# Reading a nanobody interface on a PadR-family regulator

The target is a PadR family transcriptional regulator from Candidatus Woesearchaeota archaeon, in a sequence that may be one domain of the full protein.

Target sequence: MNPVFDYINKMREDCNMKGFLEFQVLSMIGKRDMCGSEIRVEIGKRKGCIPSPGTVYPVLKDLNEKGLIKETKTSGKEKKYSITQKGRKELLRNKRIFLTMFKEIVS

Starting nanobody, numbered straight along the chain: QVQLVESGGGLVQPRGSLRLSCAASGFTDDILFMSWYRQAPGKEREMVSTILIELGIPNYSDSVKGRFTISRDNAKNTVYLHMNSLKPEDTAVYYCNALAPSGFPWGQGTQVTVSS

The predicted pose of the binder on its target:
């Protein structure tokens, strides 16, 4: 069995995307401002199952407390989040960590 | 978001060659891997090759290693699968897939048929 294939398939198959949810959420918000319900729907489109609020909202709270995302002043009732400069640096760091892990898997 | 369009499938004789293309359009900046999967009738879809886009590092299943070559053209956002020494067992619909933190889009597939 190819360990690279196993790693990729596990990333694709994880409905809650354990271990990578923070990376996914930060990446989505980096592309556009989003709220928790939009993030849940977007994740669910890929896997056909929508992660619960108990899965996504703690990640948003943690990212916000770390200063990686911030609440925006939009007209909606649900909080929207935008990525901060610190968040963009963290996104780049996450990509670099991923690349390092991939190199270790194949060596 | 990201759209993938496969091309290059067709009917080929055993021991023949074929080149598949997968053109990616839309927001491609967060793509980590581009992969080729295949699905033969009555079988599950299986990954046959993948390439780490940023570094161009390929990987292959044992069943195609030495016969297939995956490559990329980042300027065109296109990935190729050059298939040599084709066997009837390679007959399948071939699908392109992108893996990114934001999503896992699939192409519509291209049929490859190897007949004697």
């Amino acid at each position: 069995m190819n360990p690279v294939f196993d790693y990729i398939n596990k990333m694709r198959e994880d409905c809650n995307m354990k271990g990578f949810l923070e990376f996914q959420v930060l990446s989505m918000i980096g592309k556009r401002d989003m709220c928790g319900s939009e993030i849940r729907v977007e994740i669910g489109k890929r896997k056909g199952c929508i992660p619960s609020p108990g899965t996504v909202y703690p990640v948003l709270k943690d990212l916000n407390e770390k200063g990686l995302i911030k609440e925006t002043k939009t007209s909606g009732k649900e909080k929207k989040y935008s990525i901060t400069q610190k968040g963009r640096k963290e996104l780049l760091r996450n990509k670099r960590i991923f690349l390092t892990m991939f190199k270790e898997i194949v060596s | 978001q990201v759209q993938l369009v496969e091309s290059g499938g067709g009917l080929v004789q055993p021991r023949g060659s074929l080149r598949l293309s997968c053109a990616a359009s839309g927001f491609t900046d967060d793509i980590l891997f581009m992969s080729w999967y295949r699905q033969a009738p009555g079988k599950e879809r299986e990954m046959v090759s993948t390439i780490l886009i940023e570094l161009g590092i390929p990987n292959y299943s044992d069943s195609v290693k030495g016969r297939f070559t995956i490559s990329r053209d980042n300027a065109k956002n296109t990935v190729y699968l050059h298939m040599n020494s084709l066997k009837p067992e390679d007959t399948a619909v071939y699908y392109c897939n992108a893996l990114a933190p934001s999503g896992f889009p699939w192409g519509q597939g291209t049929q490859v048929t190897v007949s004697s």

Every structure here is a computer model, and every ranking comes from predicted interface scores, not from measured binding.

## CDR2, positions 54 and 55

The first design carried Glu54Asp/Leu55Gly, two neighboring changes in the binder's CDR2. In the starting design, Glu54 made only light contact with the target's Lys95 and Leu99, and Leu55 grazed Lys103. The pair ranked about level with the start, which remained the current lead. Asp54 now packed against Leu99 and Lys103 and formed a salt bridge with Lys103, while Gly55 had no lasting contact. Perhaps the charge pairing made up for the lost leucine side chain, but the two changes were never separated.

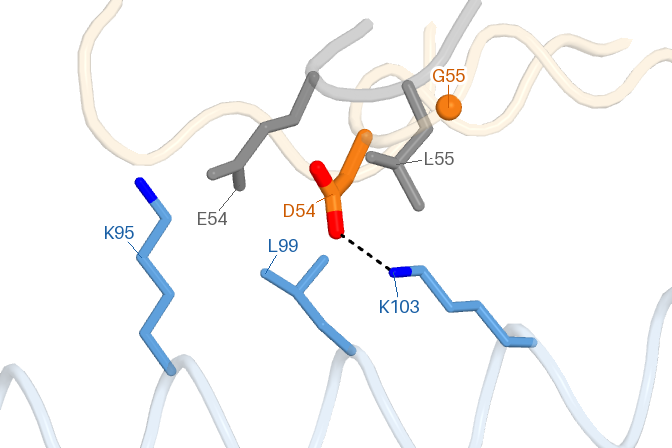
Close-up of Glu54Asp/Leu55Gly, with the old side chains in gray, the new ones in orange, and the target's Lys95, Leu99 and Lys103 in blue. Each close-up shows one of several predicted models, with close polar atoms joined by dashes; only those that persist from model to model count as bonds in the text.

## CDR1 and CDR3, side by side

Next came Phe33Met in CDR1. Phe33 of the binder packed against the target's Ile8 and Phe102. The change is expected to hurt: the design ranked lower, and the model gave no reliable placement from which to read new contacts. Methionine is also nonpolar, so lost greasiness is a poor explanation; its floppier, unbranched chain may simply fill the space less well. Phe33 stayed.

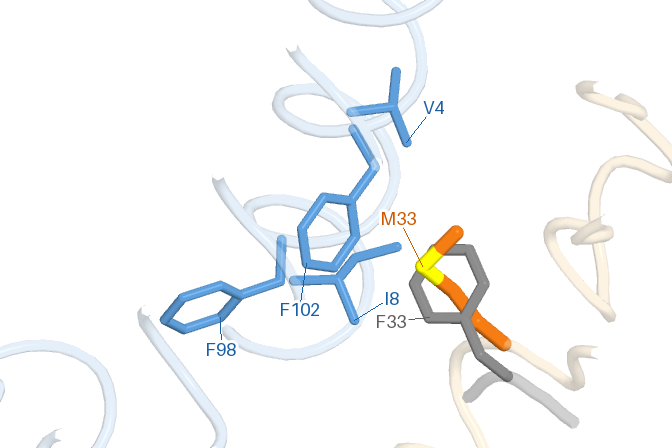
Phe33Met in close-up, with Val4, Ile8, Phe98 and Phe102 of the target.

Pro101Gln moved to CDR3. Pro101 sat against the target's Phe23 and Ser27, and its backbone hydrogen-bonded to Arg46. With glutamine there, the design was predicted to be a weaker binder, again without a dependable pose. A likely reason is that a flexible, polar side chain replaced a rigid, nonpolar one beside Phe23. The proline was kept.

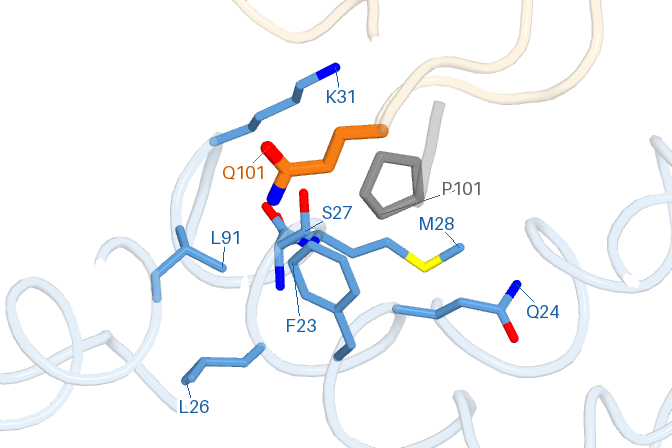
Pro101Gln laid onto the earlier design's pose, near the target's Phe23, Gln24, Ser27, Met28 and Lys31.

Leu32Thr returned to CDR1, one residue before Phe33. Leu32 had no steady contact with the target in the lead. Even so, the threonine version ranked lower, and its placement was uncertain. The contacts do not account for this; one possibility is that the loop did better with a larger, nonpolar residue here. The lead was unchanged.

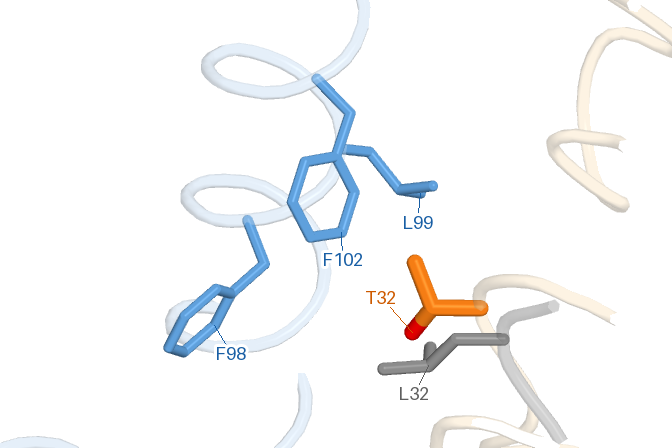
The Leu32Thr change, shown with the target's Phe98, Leu99 and Phe102.

Leu99Val/Ser102Arg altered two CDR3 positions together. Leu99 of the binder packed against Ile8 and Met11, while Ser102 hydrogen-bonded to and packed against Lys31. The modelled interaction got weaker, and no confident arrangement emerged for either new residue. Placing arginine near the target's Lys31 and Arg46 probably brought like charges together, although this design alone cannot say which change mattered. Neither was carried forward.

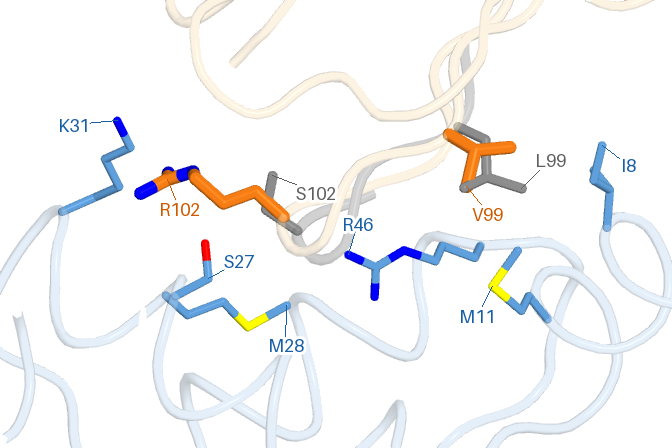
Leu99Val/Ser102Arg in close-up, with Ile8, Met11, Ser27, Met28, Lys31 and Arg46 of the target.

Leu32Pro tested CDR1 again, at the leucine that lacked a steady target contact. Proline is predicted to destabilize the complex: this design, too, ranked below the lead and had no trustworthy pose. Proline is nonpolar but restricts the backbone, so a disturbed loop is a reasonable guess, though not one the contacts can confirm. Leu32 remained.

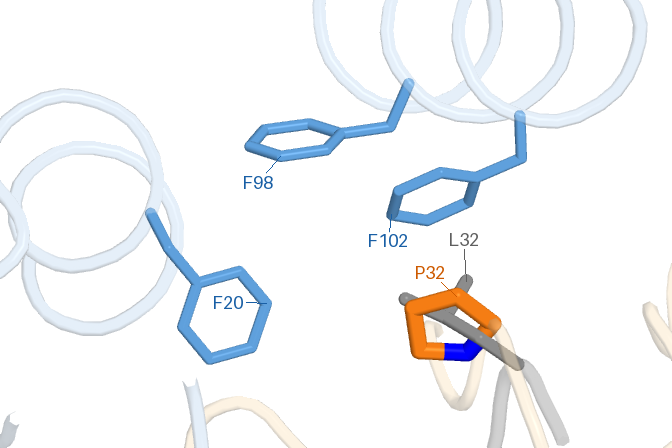
Leu32Pro beside the target's Phe20, Phe98 and Phe102.

## CDR1 and CDR2 around Phe102

Phe33Leu/Ile57Val changed two binder residues that both packed against the target's Phe102; Phe33 also touched Ile8. The outcome was a near tie, so the lead did not change. Leu33 kept both of the old contacts, whereas Val57 lost its steady one. Elsewhere, the binder's Phe27 gained packing on Lys31, Leu32 on Lys95, and Asn97 a hydrogen bond to Arg12, while Ser102 and Trp106 gave up packing on Lys31 and Arg12. Both new side chains are nonpolar, which may be why the surface tolerated them as a pair.

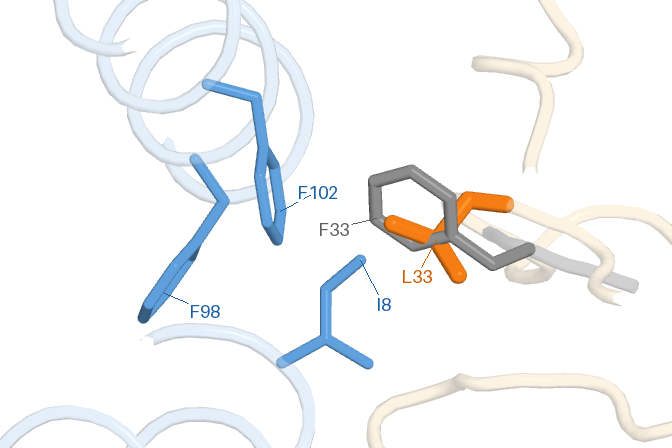
Phe33Leu from the paired design, with the target's Ile8, Phe98 and Phe102.

## CDR3 facing Lys31

Ser102Arg was then tried by itself, with Leu99 left in place. Once more, the serine being replaced hydrogen-bonded to and packed against the target's Lys31. The arginine design is expected to be a weaker binder, and its pose was not reliable. Since no other change was present, the drop belongs to this one, and repulsion from Lys31 and Arg46 is the simplest inference. Serine stayed.

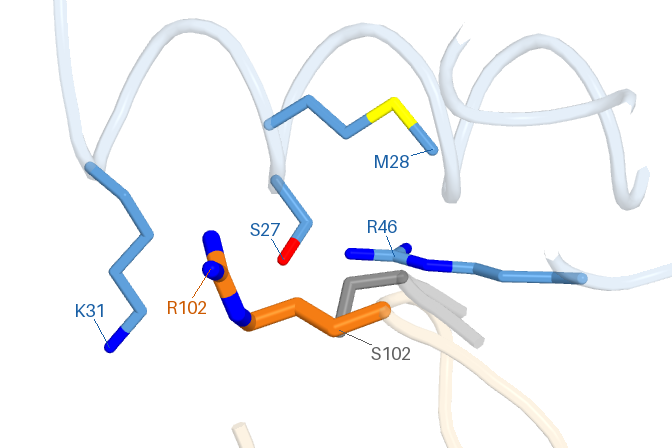
Ser102Arg in close-up, near Ser27, Met28, Lys31 and Arg46 of the target.

Leu99Val/Ser102Leu revisited both positions, with leucine rather than arginine at 102. The starting contacts were as before: Leu99 on Ile8 and Met11, Ser102 on Lys31. This design ranked higher and became the current lead, so Val99 and Leu102 were both carried forward. Leu102 packed against Ser27, Met28 and Lys31, and its backbone hydrogen-bonded to Arg46. Val99 touched Ile8, Met11 and Phe20 only lightly. Phe33 gained contact with Met11, and Phe104 exchanged Arg46 for Lys47. The added nonpolar surface at 102 may have helped, but the two changes share the credit.

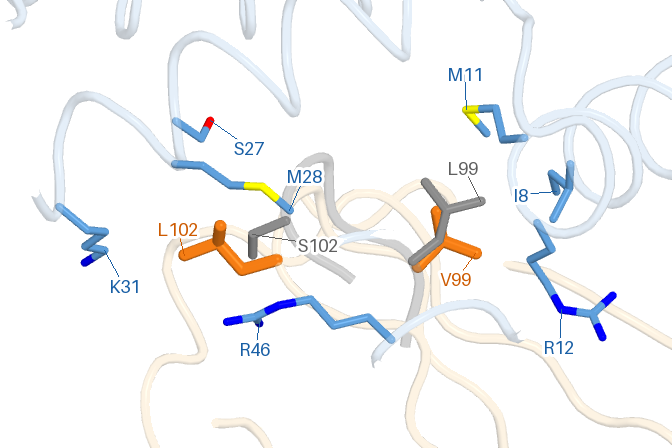
Leu99Val/Ser102Leu, shown with the target's Ile8, Met11, Arg12, Ser27, Met28, Lys31 and Arg46.

## CDR1 near Lys95, and back to CDR3

Asp29Ser sat at the start of CDR1, where the backbone of Asp29 hydrogen-bonded to the target's Lys95. The design ranked about even with the lead, which was kept. Ser29 made the same backbone bond, and small packing gains appeared elsewhere, from Ile57 to Lys103 and from Pro101 to Gln24. Because the contact comes from the backbone, the identity of the side chain may matter little.

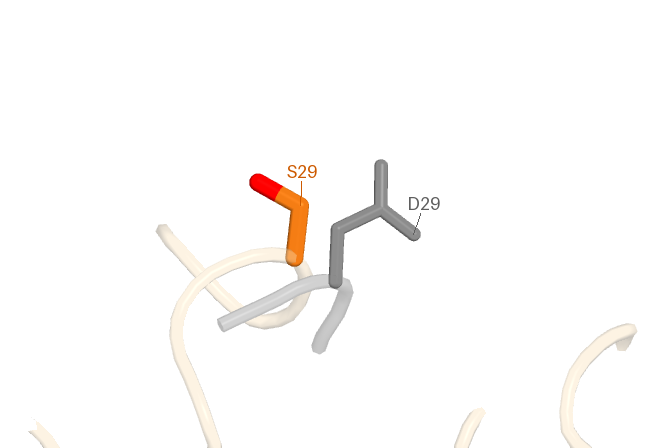
Close-up of Asp29Ser, where no target residue lies near enough to be drawn.

Leu102Asn put a polar residue at the recently changed CDR3 position. Leu102 was packing against Ser27, Met28 and Lys31, with its backbone bonded to Arg46. Asparagine is expected to hurt, as the design ranked lower. Asn102 only skimmed the same three residues, the backbone bond was gone, and Phe104 lost its packing on Lys47. A shorter, polar side chain likely gives up nonpolar contact here. Leu102 was retained.

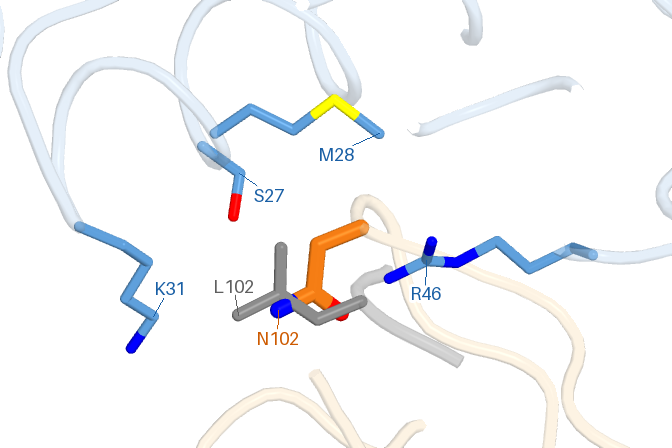
Leu102Asn in close-up, with Ser27, Met28, Lys31 and Arg46 of the target.

Asn97Trp introduced a large aromatic residue in CDR3, where Asn97 had made slight contact with the target's Arg12. The predicted effect was a severe loss, and the model could not place the tryptophan with confidence. Its bulk probably did not fit in a space that had held a much smaller residue. The asparagine stayed.

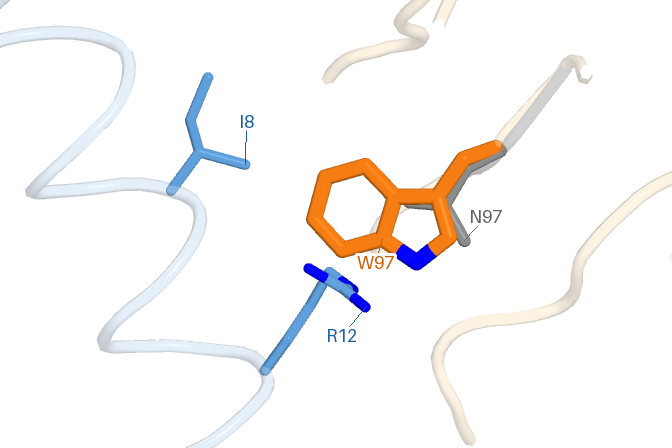
Asn97Trp laid onto the earlier design's pose, beside Ile8 and Arg12 of the target.

## CDR2 over Phe5 and Ile8

Thr50Trp replaced a small CDR2 residue that packed against the target's Phe5 and Ile8. This design fell far below the lead, with no dependable pose. The partners are nonpolar, so tryptophan's greasiness should not be the difficulty; its size is the likelier one. Thr50 was kept.

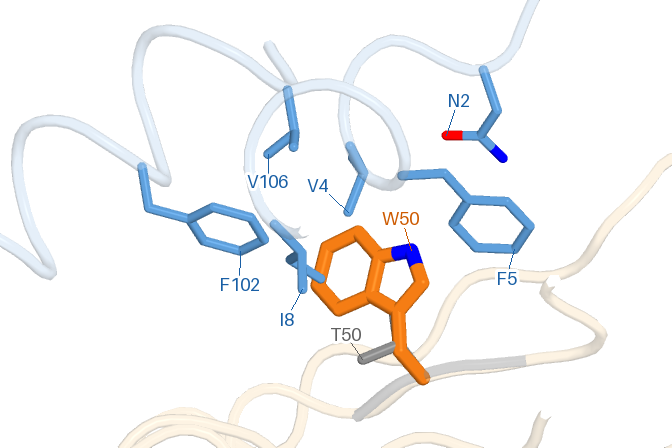
Thr50Trp laid onto the earlier design's pose, with the target's Asn2, Val4, Phe5, Ile8, Phe102 and Val106.

Asp29Gln went back to the CDR1 residue whose backbone bonded to Lys95. The modelled interaction was essentially unchanged, and so was the lead. Gln29 preserved the backbone bond, which again suggests that neither the negative charge nor the exact side chain is critical at this position.

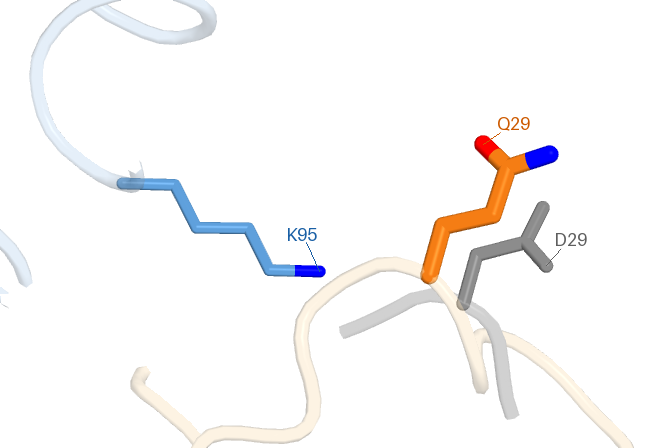
The Asp29Gln change beside Lys95 of the target.

Asn59Arg/Asn97Phe combined a CDR2 change with a CDR3 one. Asn59 hydrogen-bonded to the target's Asn2 and packed against Val4 and Phe5; Asn97 brushed Arg12. Together, the changes are predicted to weaken binding greatly, and neither new residue had a reliable placement. Both are much bulkier than asparagine, so crowding is plausible, but the blame cannot be divided between them. Neither was adopted.

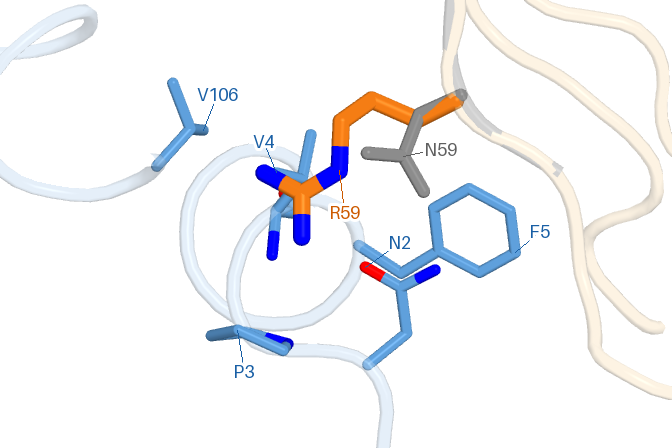
Asn59Arg from the paired design, laid onto the earlier pose near the target's Asn2, Pro3, Val4, Phe5 and Val106.

## Pro101 and Thr50

Pro101Thr tested the CDR3 proline again. In the current lead it packed against Phe23 and Ser27, and its backbone now hydrogen-bonded to Gln24. Threonine is expected to destabilize the complex strongly, and no sound pose was found. Threonine is close to proline in size, so the loss of proline's rigidity and nonpolar surface is a more likely cause than bulk. Pro101 remained.

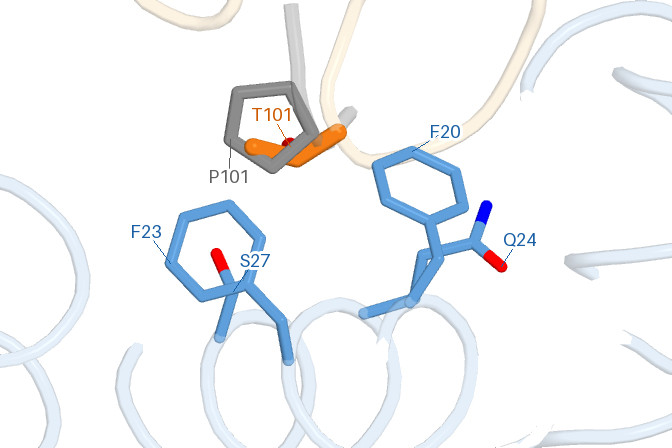
Pro101Thr in close-up, with Phe20, Phe23, Gln24 and Ser27 of the target.

Thr50Asn also revisited a known position, the CDR2 threonine against Phe5 and Ile8. It ranked far lower than the lead, without a confident arrangement. Asparagine is only a little larger than threonine, so its more polar side chain may be the problem beside these nonpolar partners. The threonine was kept.

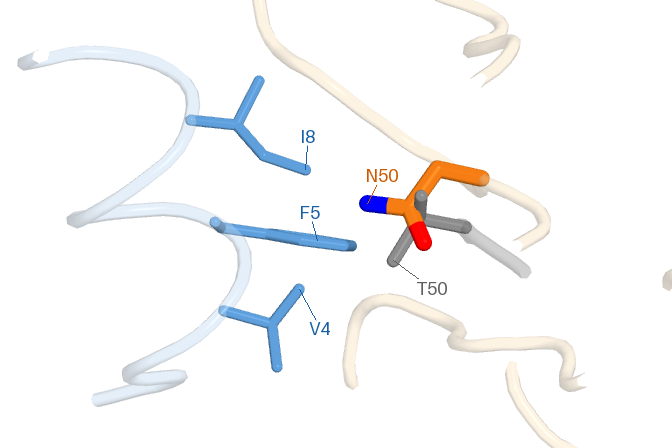
Thr50Asn near the target's Val4, Phe5 and Ile8.

## Within CDR1 and across CDR2

Met34Ile changed a CDR1 residue with no steady contact with the target. This design is expected to be a stronger binder, and Ile34 joined Val99 and Leu102 in the current lead. Ile34 did not touch the target steadily either; the one recorded gain was Phe104 packing on Arg46. The contacts do not really explain the improvement, though a stiffer, branched side chain may steady the loop from within.

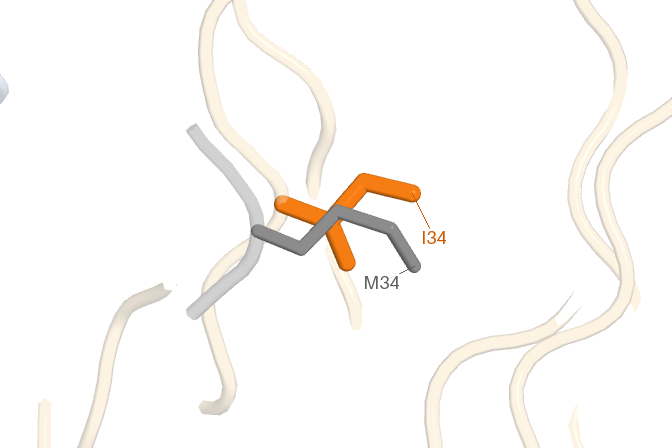
Met34Ile in close-up, with no target residue near enough to be drawn.

Leu52Ala trimmed a CDR2 side chain that packed against the target's Leu99 and Phe102. The predicted interaction became much stronger, and Ala52 entered the lead. Alanine kept the Phe102 contact but lost Leu99, which Leu32 now covered. Phe33 gained Tyr7, Thr50 gained Phe102, and Asn59 let go of Phe5. A smaller residue may have let its neighbors settle closer.

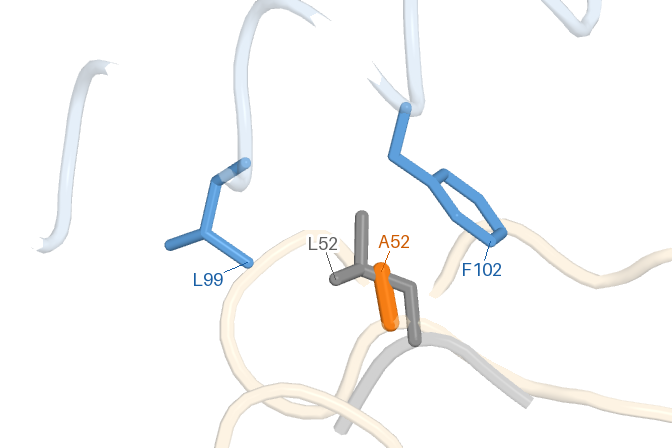
Leu52Ala beside Leu99 and Phe102 of the target.

That last lead is the overall best. It combines Met34Ile, Leu52Ala, Leu99Val and Ser102Leu, and it is predicted to bind far more strongly than the start.

Final design: QVQLVESGGGLVQPRGSLRLSCAASGFTDDILFISWYRQAPGKEREMVSTIAIELGIPNYSDSVKGRFTISRDNAKNTVYLHMNSLKPEDTAVYYCNAVAPLGFPWGQGTQVTVSS

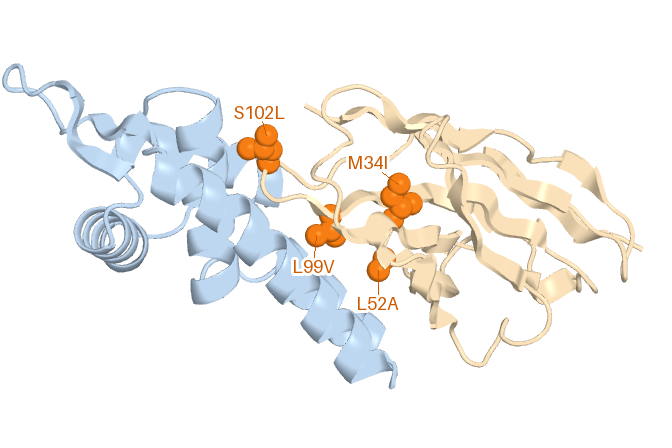
The whole final complex, with the target in pale blue, the binder in pale orange, and the side chains that differ from the start as orange spheres.

## What this target wants from a binder

The predictions favor a mostly nonpolar surface laid across the target's helices. In CDR1, Leu32 and Phe33 cover Phe98, Leu99, Phe102 and Ile8. Threonine and proline did poorly at 32, as did methionine at 33; leucine at 33 held level, but only alongside Ile57Val. Isoleucine is favored at 34, for reasons the contacts leave open.

In CDR2, position 50 wants a small residue such as threonine against Phe5 and Ile8, neither bulky nor strongly polar, and position 52 favors alanine. Asn59 is worth keeping for its hydrogen bond to Asn2, though arginine there was tested only alongside another change.

In CDR3, Pro101 looks hard to replace, and position 102 favors leucine against Ser27, Met28 and Lys31. Avoid arginine at 102, so close to Lys31 and Arg46, and avoid tryptophan at 97. Valine at 99 works alongside Leu102, but its own effect is unknown. Position 29 appears forgiving, since its backbone makes the contact with Lys95.